Interviewer: The target is the SUF system Fe-S cluster assembly protein, from bacteria.

Target sequence: MENKEENSTTYLQLESEILKVIKEVFDPEIPVNVYDLGLIYEIDVDDYNNVDIKMTLTAPNCPVADSMPNEVKEKVKAVEGVNNVNIEMVFDPPWSASMMSEEAKLVLGYL

Starting nanobody, numbered sequentially along the chain: EVQLVESGGGLVQPGGSLRLSCTTSTSIGSVFYMGWYRQAPGKQRELVASIIGTGSTNYADSMKGRFTISRDNARNTVFLEMNNLTTEDTAVYYCNAKLLGEGGGVEQYWGQGTQVTVSS

Predicted starting complex, target first:
Amino acid sequence: MENKEENSTTYLQLESEILKVIKEVFDPEIPVNVYDLGLIYEIDVDDYNNVDIKMTLTAPNCPVADSMPNEVKEKVKAVEGVNNVNIEMVFDPPWSASMMSEEAKLVLGYL
Amino acid sequence: EVQLVESGGGLVQPGGSLRLSCTTSTSIGSVFYMGWYRQAPGKQRELVASIIGTGSTNYADSMKGRFTISRDNARNTVFLEMNNLTTEDTAVYYCNAKLLGEGGGVEQYWGQGTQVTVSS
Repeated sequence: MENKEENSTTYLQLESEILKVIKEVFDPEIPVNVYDLGLIYEIDVDDYNNVDIKMTLTAPNCPVADSMPNEVKEKVKAVEGVNNVNIEMVFDPPWSASMMSEEAKLVLGYL
Repeated sequence: EVQLVESGGGLVQPGGSLRLSCTTSTSIGSVFYMGWYRQAPGKQRELVASIIGTGSTNYADSMKGRFTISRDNARNTVFLEMNNLTTEDTAVYYCNAKLLGEGGGVEQYWGQGTQVTVSS
């Protein structure tokens, strides 16, 4: 009983910290963080604090984007309490501008 | 459809300066991203500098303080001012533009490149 309630609180706190560090990672071309750009499709934290992230790119053949998934992985792995981190690169559905936050659209001059 | 034409490359001595230009065939107002990239022989293409629709700029860490990106919307042109050049700056420099297609995806276009050679 206590473990269930403590685990629920821990998951919420952990997800919040994971999101915080993801927002520190920027696209290497477009100066917007990967979360606001809409590149993070899923964040899943299991009962053992293993983190699975599904993420994409604004275009599949970006020549300078190879380091971005590794930076996300490293930032999330550094969060206290996180066990393993897995990044799955996905391209279905394809990214589109509608996935950006309103703040990101304003920064880019796109409304 | 969209064409990018780079110019301003050439041979320059170490410590010298060059100004690269990239002229687009479409209004810059339709383009949310303009970037300068470079590729030296045997190396991967790397970002040098970019400018977005609001005019905000971004630079690769190794270029800080030496290179400046700017744009002239009236001429549909983006510039790269390169100062204090070294032999390590020798590369083909490419202009890239990104705009949104009808489906909301990114359409991007590349110029053919302009050669910059830094040699004494």

All structures and binding effects here are computed predictions, not experimental measurements.

Would I52L hurt how this binder sticks to the target?

Designer: Yes, it's predicted to hurt. The binder's I52, in CDR2, rests against the target's P31, V107 and L108. Leucine is just as hydrophobic but branches farther from the backbone, so shape may matter here. The mutant has no reliable pose to confirm that, and the starting design remains our reference.

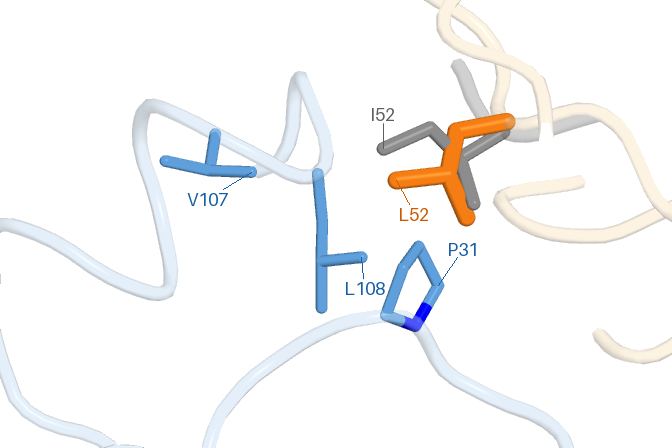
I52L laid onto the earlier pose near target P31, V107 and L108, with the old side chain gray, the new one orange and target residues blue. In every panel, a dashed line is a polar contact in that particular model; some don't hold up in repeat predictions, and the text doesn't count them.

Interviewer: Rate Y33N: helps, hurts, or neutral?

Designer: It hurts, by the prediction. The binder's Y33, in CDR1, lies against the target's E29 and I30. Asparagine is smaller and more polar, probably a poor partner for an isoleucine, though the mutant's placement is too uncertain to read contacts from.

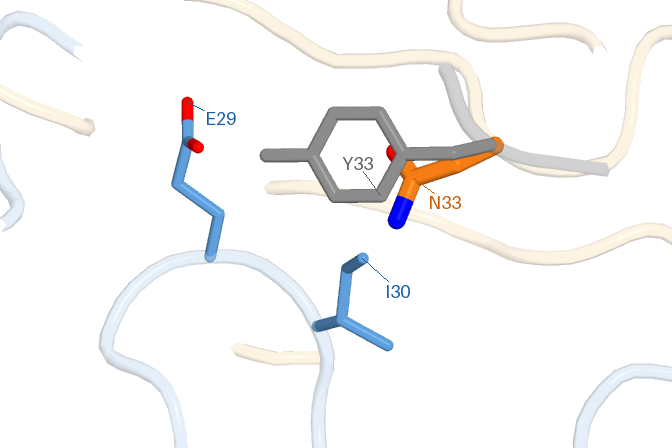
Y33N laid onto the earlier pose, beside target E29 and I30.

Interviewer: Does I52T hurt or help binding?

Designer: It's expected to hurt. Threonine keeps isoleucine's branching next to the backbone, but it is shorter and brings a hydroxyl toward the target's nonpolar P31, V107 and L108. That mismatch is only an inference, since no dependable pose emerges.

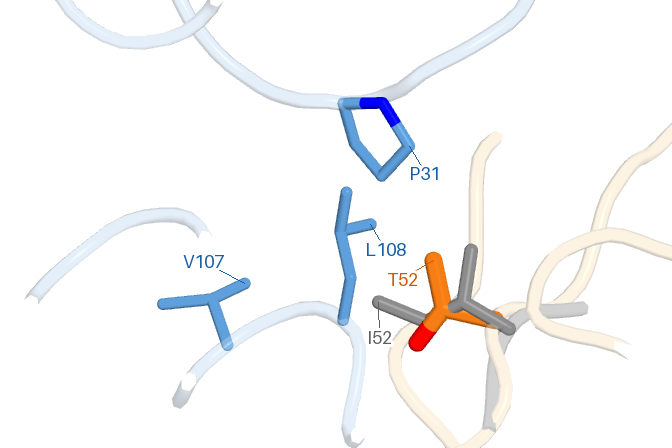
I52T with target P31, V107 and L108.

Interviewer: Is the N58F mutant a better binder than the reference?

Designer: No, it's predicted to be a poorer one. The binder's N58, in CDR2, only grazes the target's P28, E29 and P31. A large ring might seem a way to close that gap, but the mutant can't be placed with confidence, so the cause of the drop stays open.

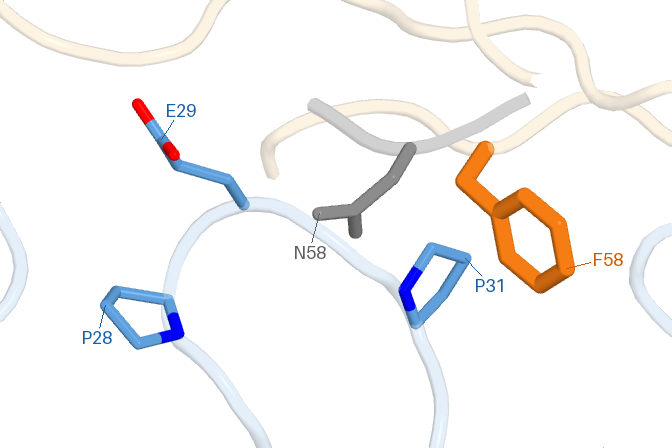
N58F with target P28, E29 and P31.

Interviewer: Does L100F weaken binding?

Designer: No, it's predicted to strengthen it greatly. The binder's L100, in CDR3, touches the target's A97 and Y110. Phenylalanine keeps both and also reaches the target's M100 and L108, so the broad ring seems to fill this hydrophobic patch more completely.

Nearby, the binder's G103 gains a backbone hydrogen bond to the target's S96. The binder's I52 loses contact with the target's V107, and its T54 loses a hydrogen bond to that residue's backbone, but the trade appears well worth it. L100F becomes the reference.

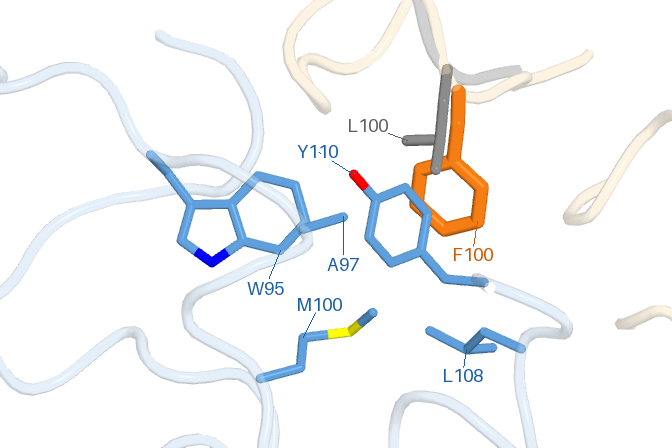
L100F with target W95, A97, M100, L108 and Y110.

Interviewer: Tighter or looser binding after F100K?

Designer: Much looser, as modelled. The ring that lies against the target's A97, M100, L108 and Y110 gives way to a flexible, charged chain. No trustworthy pose results, but burying a charge among those side chains would probably be costly.

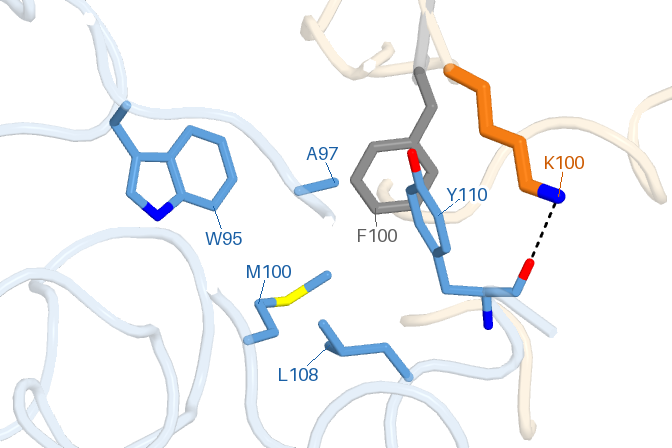
F100K with target W95, A97, M100, L108 and Y110.

Interviewer: Would I52F hurt the binder's hold on the target?

Designer: Yes, it's predicted to hurt badly. In this reference, the binder's I52 touches the target's P31 and L108. Phenylalanine keeps those and adds the target's I30, but the binder's F32 loses its own contact with I30. The ring may be displacing a neighbor. With leucine and threonine also faring worse, this site seems to favor isoleucine's particular size and shape.

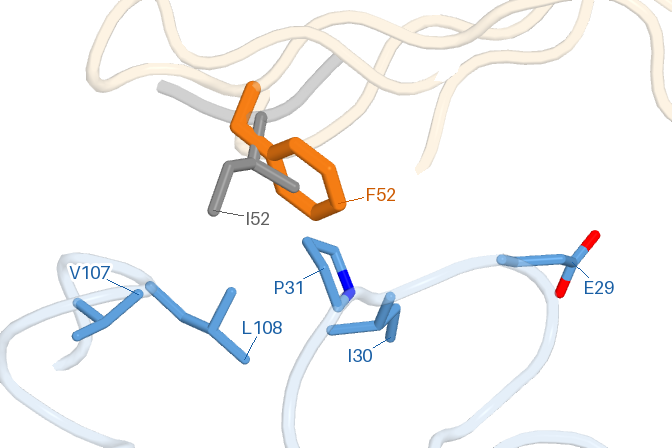
I52F with target E29, I30, P31, V107 and L108.

Interviewer: How would you rate S50F: helpful, harmful or neutral?

Designer: Harmful, in the prediction. The binder's S50, in CDR2, makes a hydrogen bond to the backbone of the target's E29. Phenylalanine trades that for packing against E29 and P31, while the binder's I52 comes away from the target's L108. I suspect the ring is too bulky to sit beside this target loop without disturbing its neighbors.

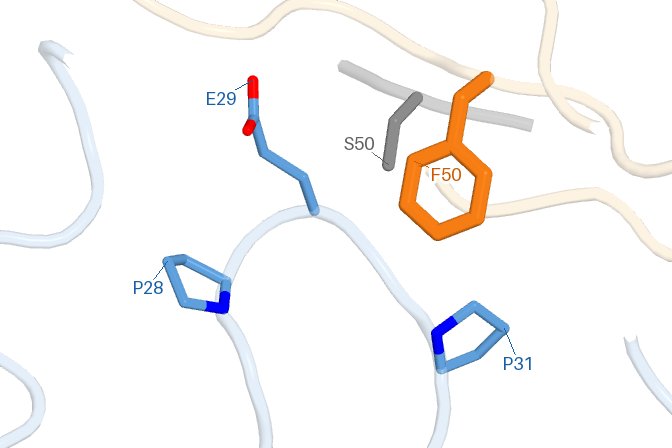
S50F with target P28, E29 and P31.

Interviewer: Say whether G104E hurts or helps binding.

Designer: It hurts, according to the model. The binder's G104, in CDR3, forms a backbone-to-backbone hydrogen bond with the target's A97. Glutamate keeps it and adds hydrogen bonds to the target's S98 and Y110, but the binder's G103 loses its bond to the target's S96. Glycine allows backbone shapes that other residues resist, and that freedom may be worth more than the new bonds.

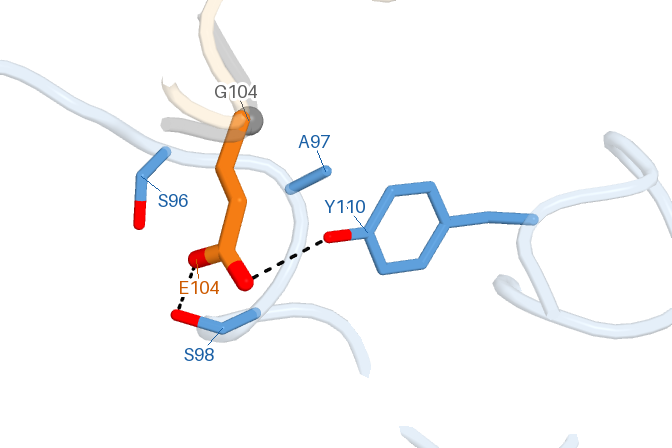
G104E with target S96, A97, S98 and Y110.

Interviewer: Does the S50Y mutant bind better than the reference?

Designer: No, it's predicted to bind far more poorly. Tyrosine gives up serine's hydrogen bond to the target's E29 backbone and leans on P31, and the whole binder shifts. The target's E29 loses its hydrogen bond from the binder's framework residue Y37 and its contact with Y33. The binder's I52 also leaves the target's P31.

New contacts do form: binder Y33 with target P31, binder V106 with target I30, and a hydrogen bond from binder K98 to the target's E29 backbone. They apparently don't make up for the disruption, which again suggests too much bulk at position 50.

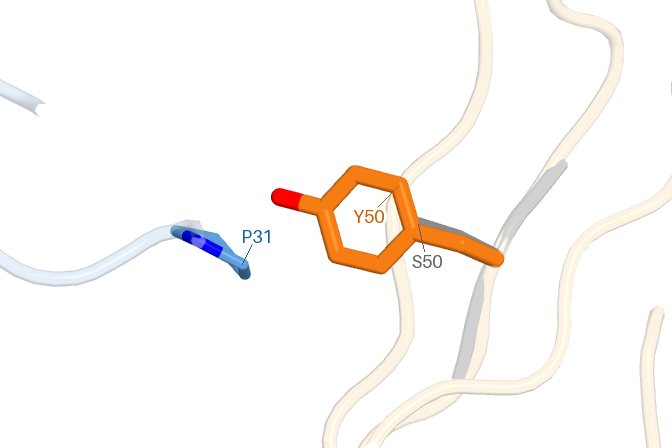
S50Y near target P31, with the old binder laid onto the new pose.

Interviewer: Is binding weakened by F100V?

Designer: Yes, the predicted loss is large. Valine still touches the target's A97 and Y110 but falls short of M100 and L108, and the binder's G103 loses its bond to the target's S96. CDR2 picks up contacts, with I52 against the target's V107 and with G53 and T54 hydrogen bonding to the backbone of the target's L108 and V107, respectively. Those seem a poor substitute for filling the hydrophobic patch.

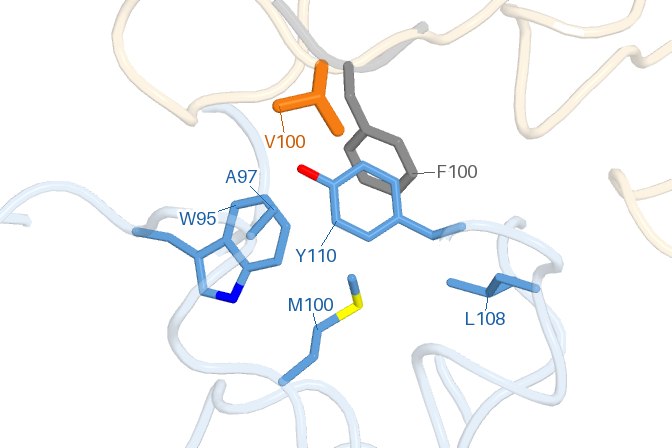
F100V with target W95, A97, M100, L108 and Y110.

Interviewer: And after G104K, tighter or looser?

Designer: Looser, by the prediction. Lysine preserves the backbone bond to the target's A97 and adds nothing, while the bond from the binder's G103 to the target's S96 disappears again. Opposite charges give the same result here, which points to the loss of glycine more than to electrostatics.

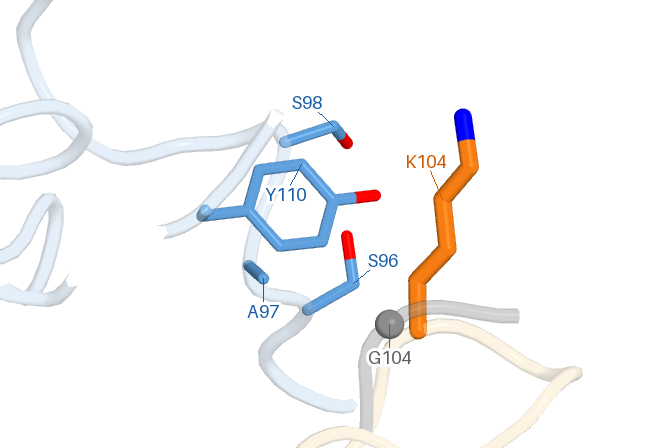
G104K with target S96, A97, S98 and Y110.

Interviewer: Would G104F hurt how the binder sticks?

Designer: Yes, it's expected to hurt a great deal. There is no credible pose, so I can't say whether the backbone bond to the target's A97 survives. The result fits the idea that this stretch of CDR3 needs a small, flexible residue.

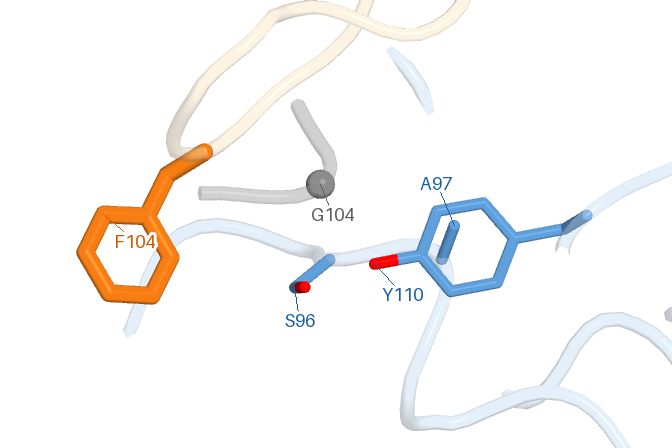
G104F laid onto the earlier pose, near target S96, A97 and Y110.

Interviewer: Rate Y33L: does it help, hurt or make no difference?

Designer: It's predicted to help. Where tyrosine lies against the target's E29 and I30, leucine lies against I30 and P31, both nonpolar. The binder's N58 also settles onto the target's P31, though its I52 loses contact with the target's L108. A compact hydrophobic side chain seems to match this loop better than either tyrosine or polar asparagine. The reference now carries Y33L+L100F.

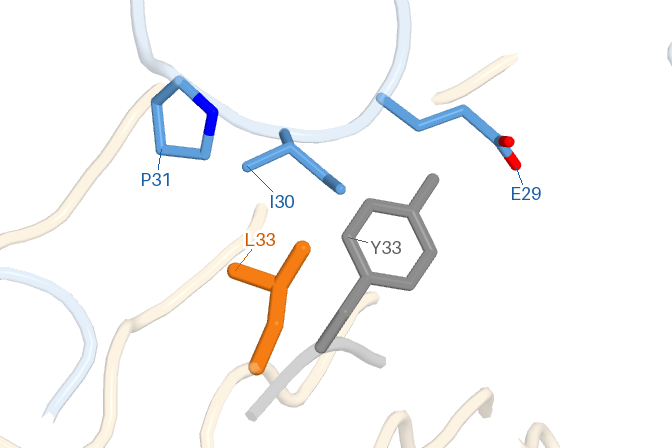
Y33L with target E29, I30 and P31.

Interviewer: Does L33T help or hurt?

Designer: It hurts, as computed. Leucine's packing against the target's I30 and P31 dwindles to a faint touch on E29 and I30. Elsewhere, the binder's I52 and T54 meet the target's L108 and V107, respectively, and its N58 hydrogen bonds to the target's P28 backbone, yet the mutant still falls behind. Like asparagine, threonine is probably too small and polar here.

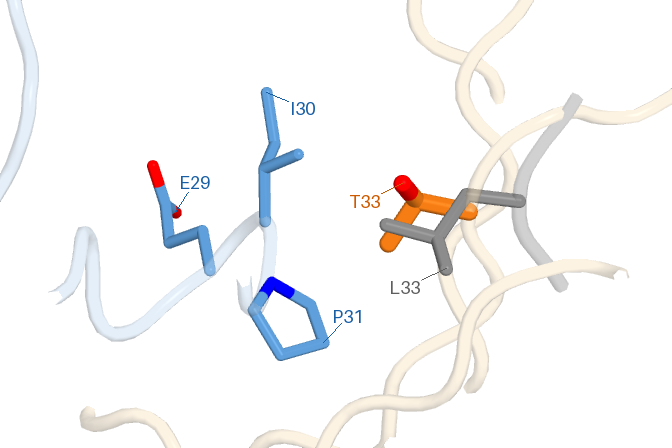
L33T with target E29, I30 and P31.

Interviewer: With L33 in place, does G104F make a better binder than the reference?

Designer: No, it's predicted to be poorer. This time there is a pose to read. The ring rests on the target's P94 and S96, and the binder's G105 gains a backbone-to-backbone hydrogen bond with the target's W95. But position 104 loses its bond to the target's A97, and the binder's G103 loses its bond to S96. The loop seems to give up its preferred backbone pairing to accommodate the ring.

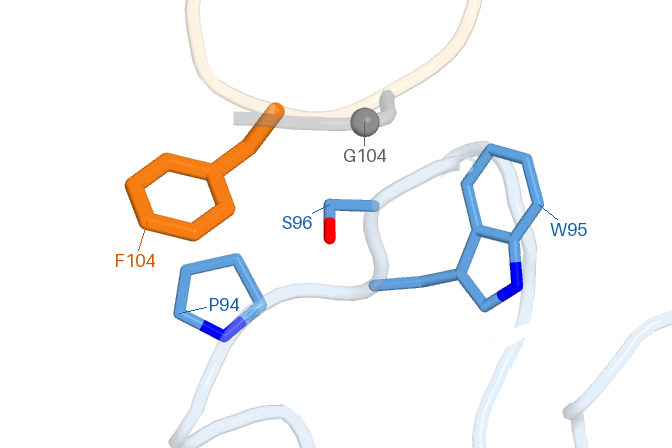
G104F near target P94, W95 and S96, with the old binder laid onto the new pose.

Interviewer: Does G103R weaken binding?

Designer: No, predicted binding looks about the same. The binder's position 103 bonds to the target's S96 through its backbone, and arginine does that just as glycine does. The new side chain makes no contact of its own, so it probably faces solvent. With nothing gained, the reference keeps G103.

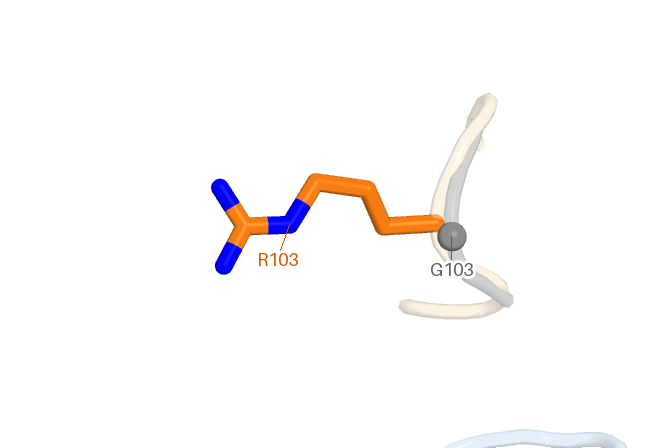
G103R, with no target residue close enough to be drawn.

Interviewer: Tighter or looser with S50Y on the current reference?

Designer: Far looser, the model says. Here the binder's S50 only brushes the target's E29 and P31. Tyrosine presses on P31, and the binder's T54 gains contact with the target's V107. But three binder residues lose their hold: L33 on the target's I30, N58 on P31, and Y37 its hydrogen bond to E29. Since serine has no hydrogen bond to lose in this reference, crowding is the likelier explanation across the aromatic substitutions at this site.

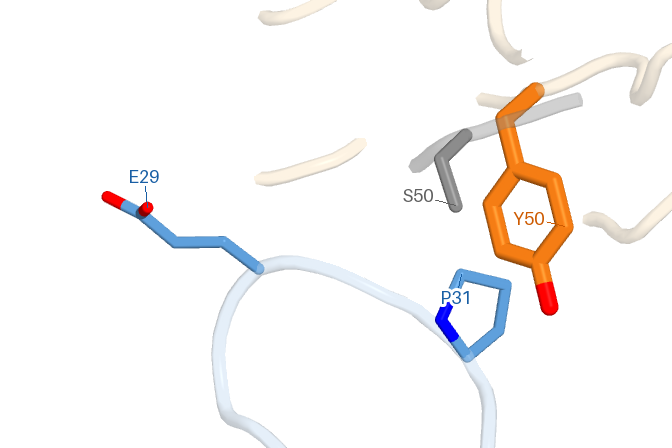
S50Y with target E29 and P31.

Interviewer: Would going back to leucine with F100L hurt binding?

Designer: Yes, it's predicted to hurt severely. Leucine keeps the target's A97 and Y110 but loses M100 and L108, just as valine does. The binder's L33 and N58 also leave the target's P31, and its K98 no longer packs against the target's E29.

In exchange, the binder's L33 touches the target's E29, its S50 bonds to that residue's backbone, and its I52 regains the target's L108. Those gains don't compensate, so the ring appears just as important with L33 present.

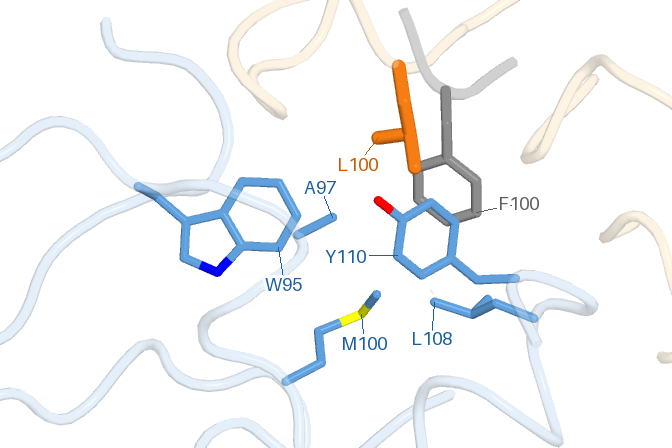
F100L with target W95, A97, M100, L108 and Y110.

Interviewer: Which design comes out best overall?

Designer: Y33L+L100F. It's predicted to bind far better than the starting nanobody, although confidence in its modelled interface is only moderate.

Its sequence is: EVQLVESGGGLVQPGGSLRLSCTTSTSIGSVFLMGWYRQAPGKQRELVASIIGTGSTNYADSMKGRFTISRDNARNTVFLEMNNLTTEDTAVYYCNAKLFGEGGGVEQYWGQGTQVTVSS

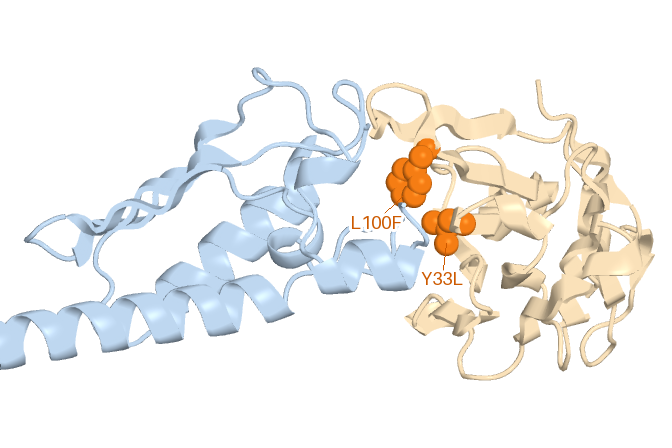
The whole final complex, with the target pale blue, the binder pale orange and the side chains changed by Y33L+L100F as orange spheres.

Interviewer: What does this target want from a binder?

Designer: The predictions favor close hydrophobic packing in two places. One is the target's patch of A97, M100, L108 and Y110, where phenylalanine at binder position 100 does much better than leucine, valine or lysine. The other is the target's I30 and P31, which suit leucine at binder position 33, supported by F32, I52 and N58.

Around those, the target's E29 takes a salt bridge from the binder's K98 and a hydrogen bond from its Y37, while the target's W95 lies against the binder's V106. Those binder residues aren't varied, so their importance is inferred from contacts alone. The binder's positions 103 and 104 bond through their backbones to the target's S96 and A97. Position 103 tolerates arginine, but 104 does best as glycine.

The predictions argue against aromatic rings at binder positions 50, 52 and 58, small polar residues at 33, and even a conservative change to I52. Extra contacts aren't enough when they come at the expense of the hydrophobic packing, the hydrogen bond to the target's E29 side chain or the CDR3 backbone bonds.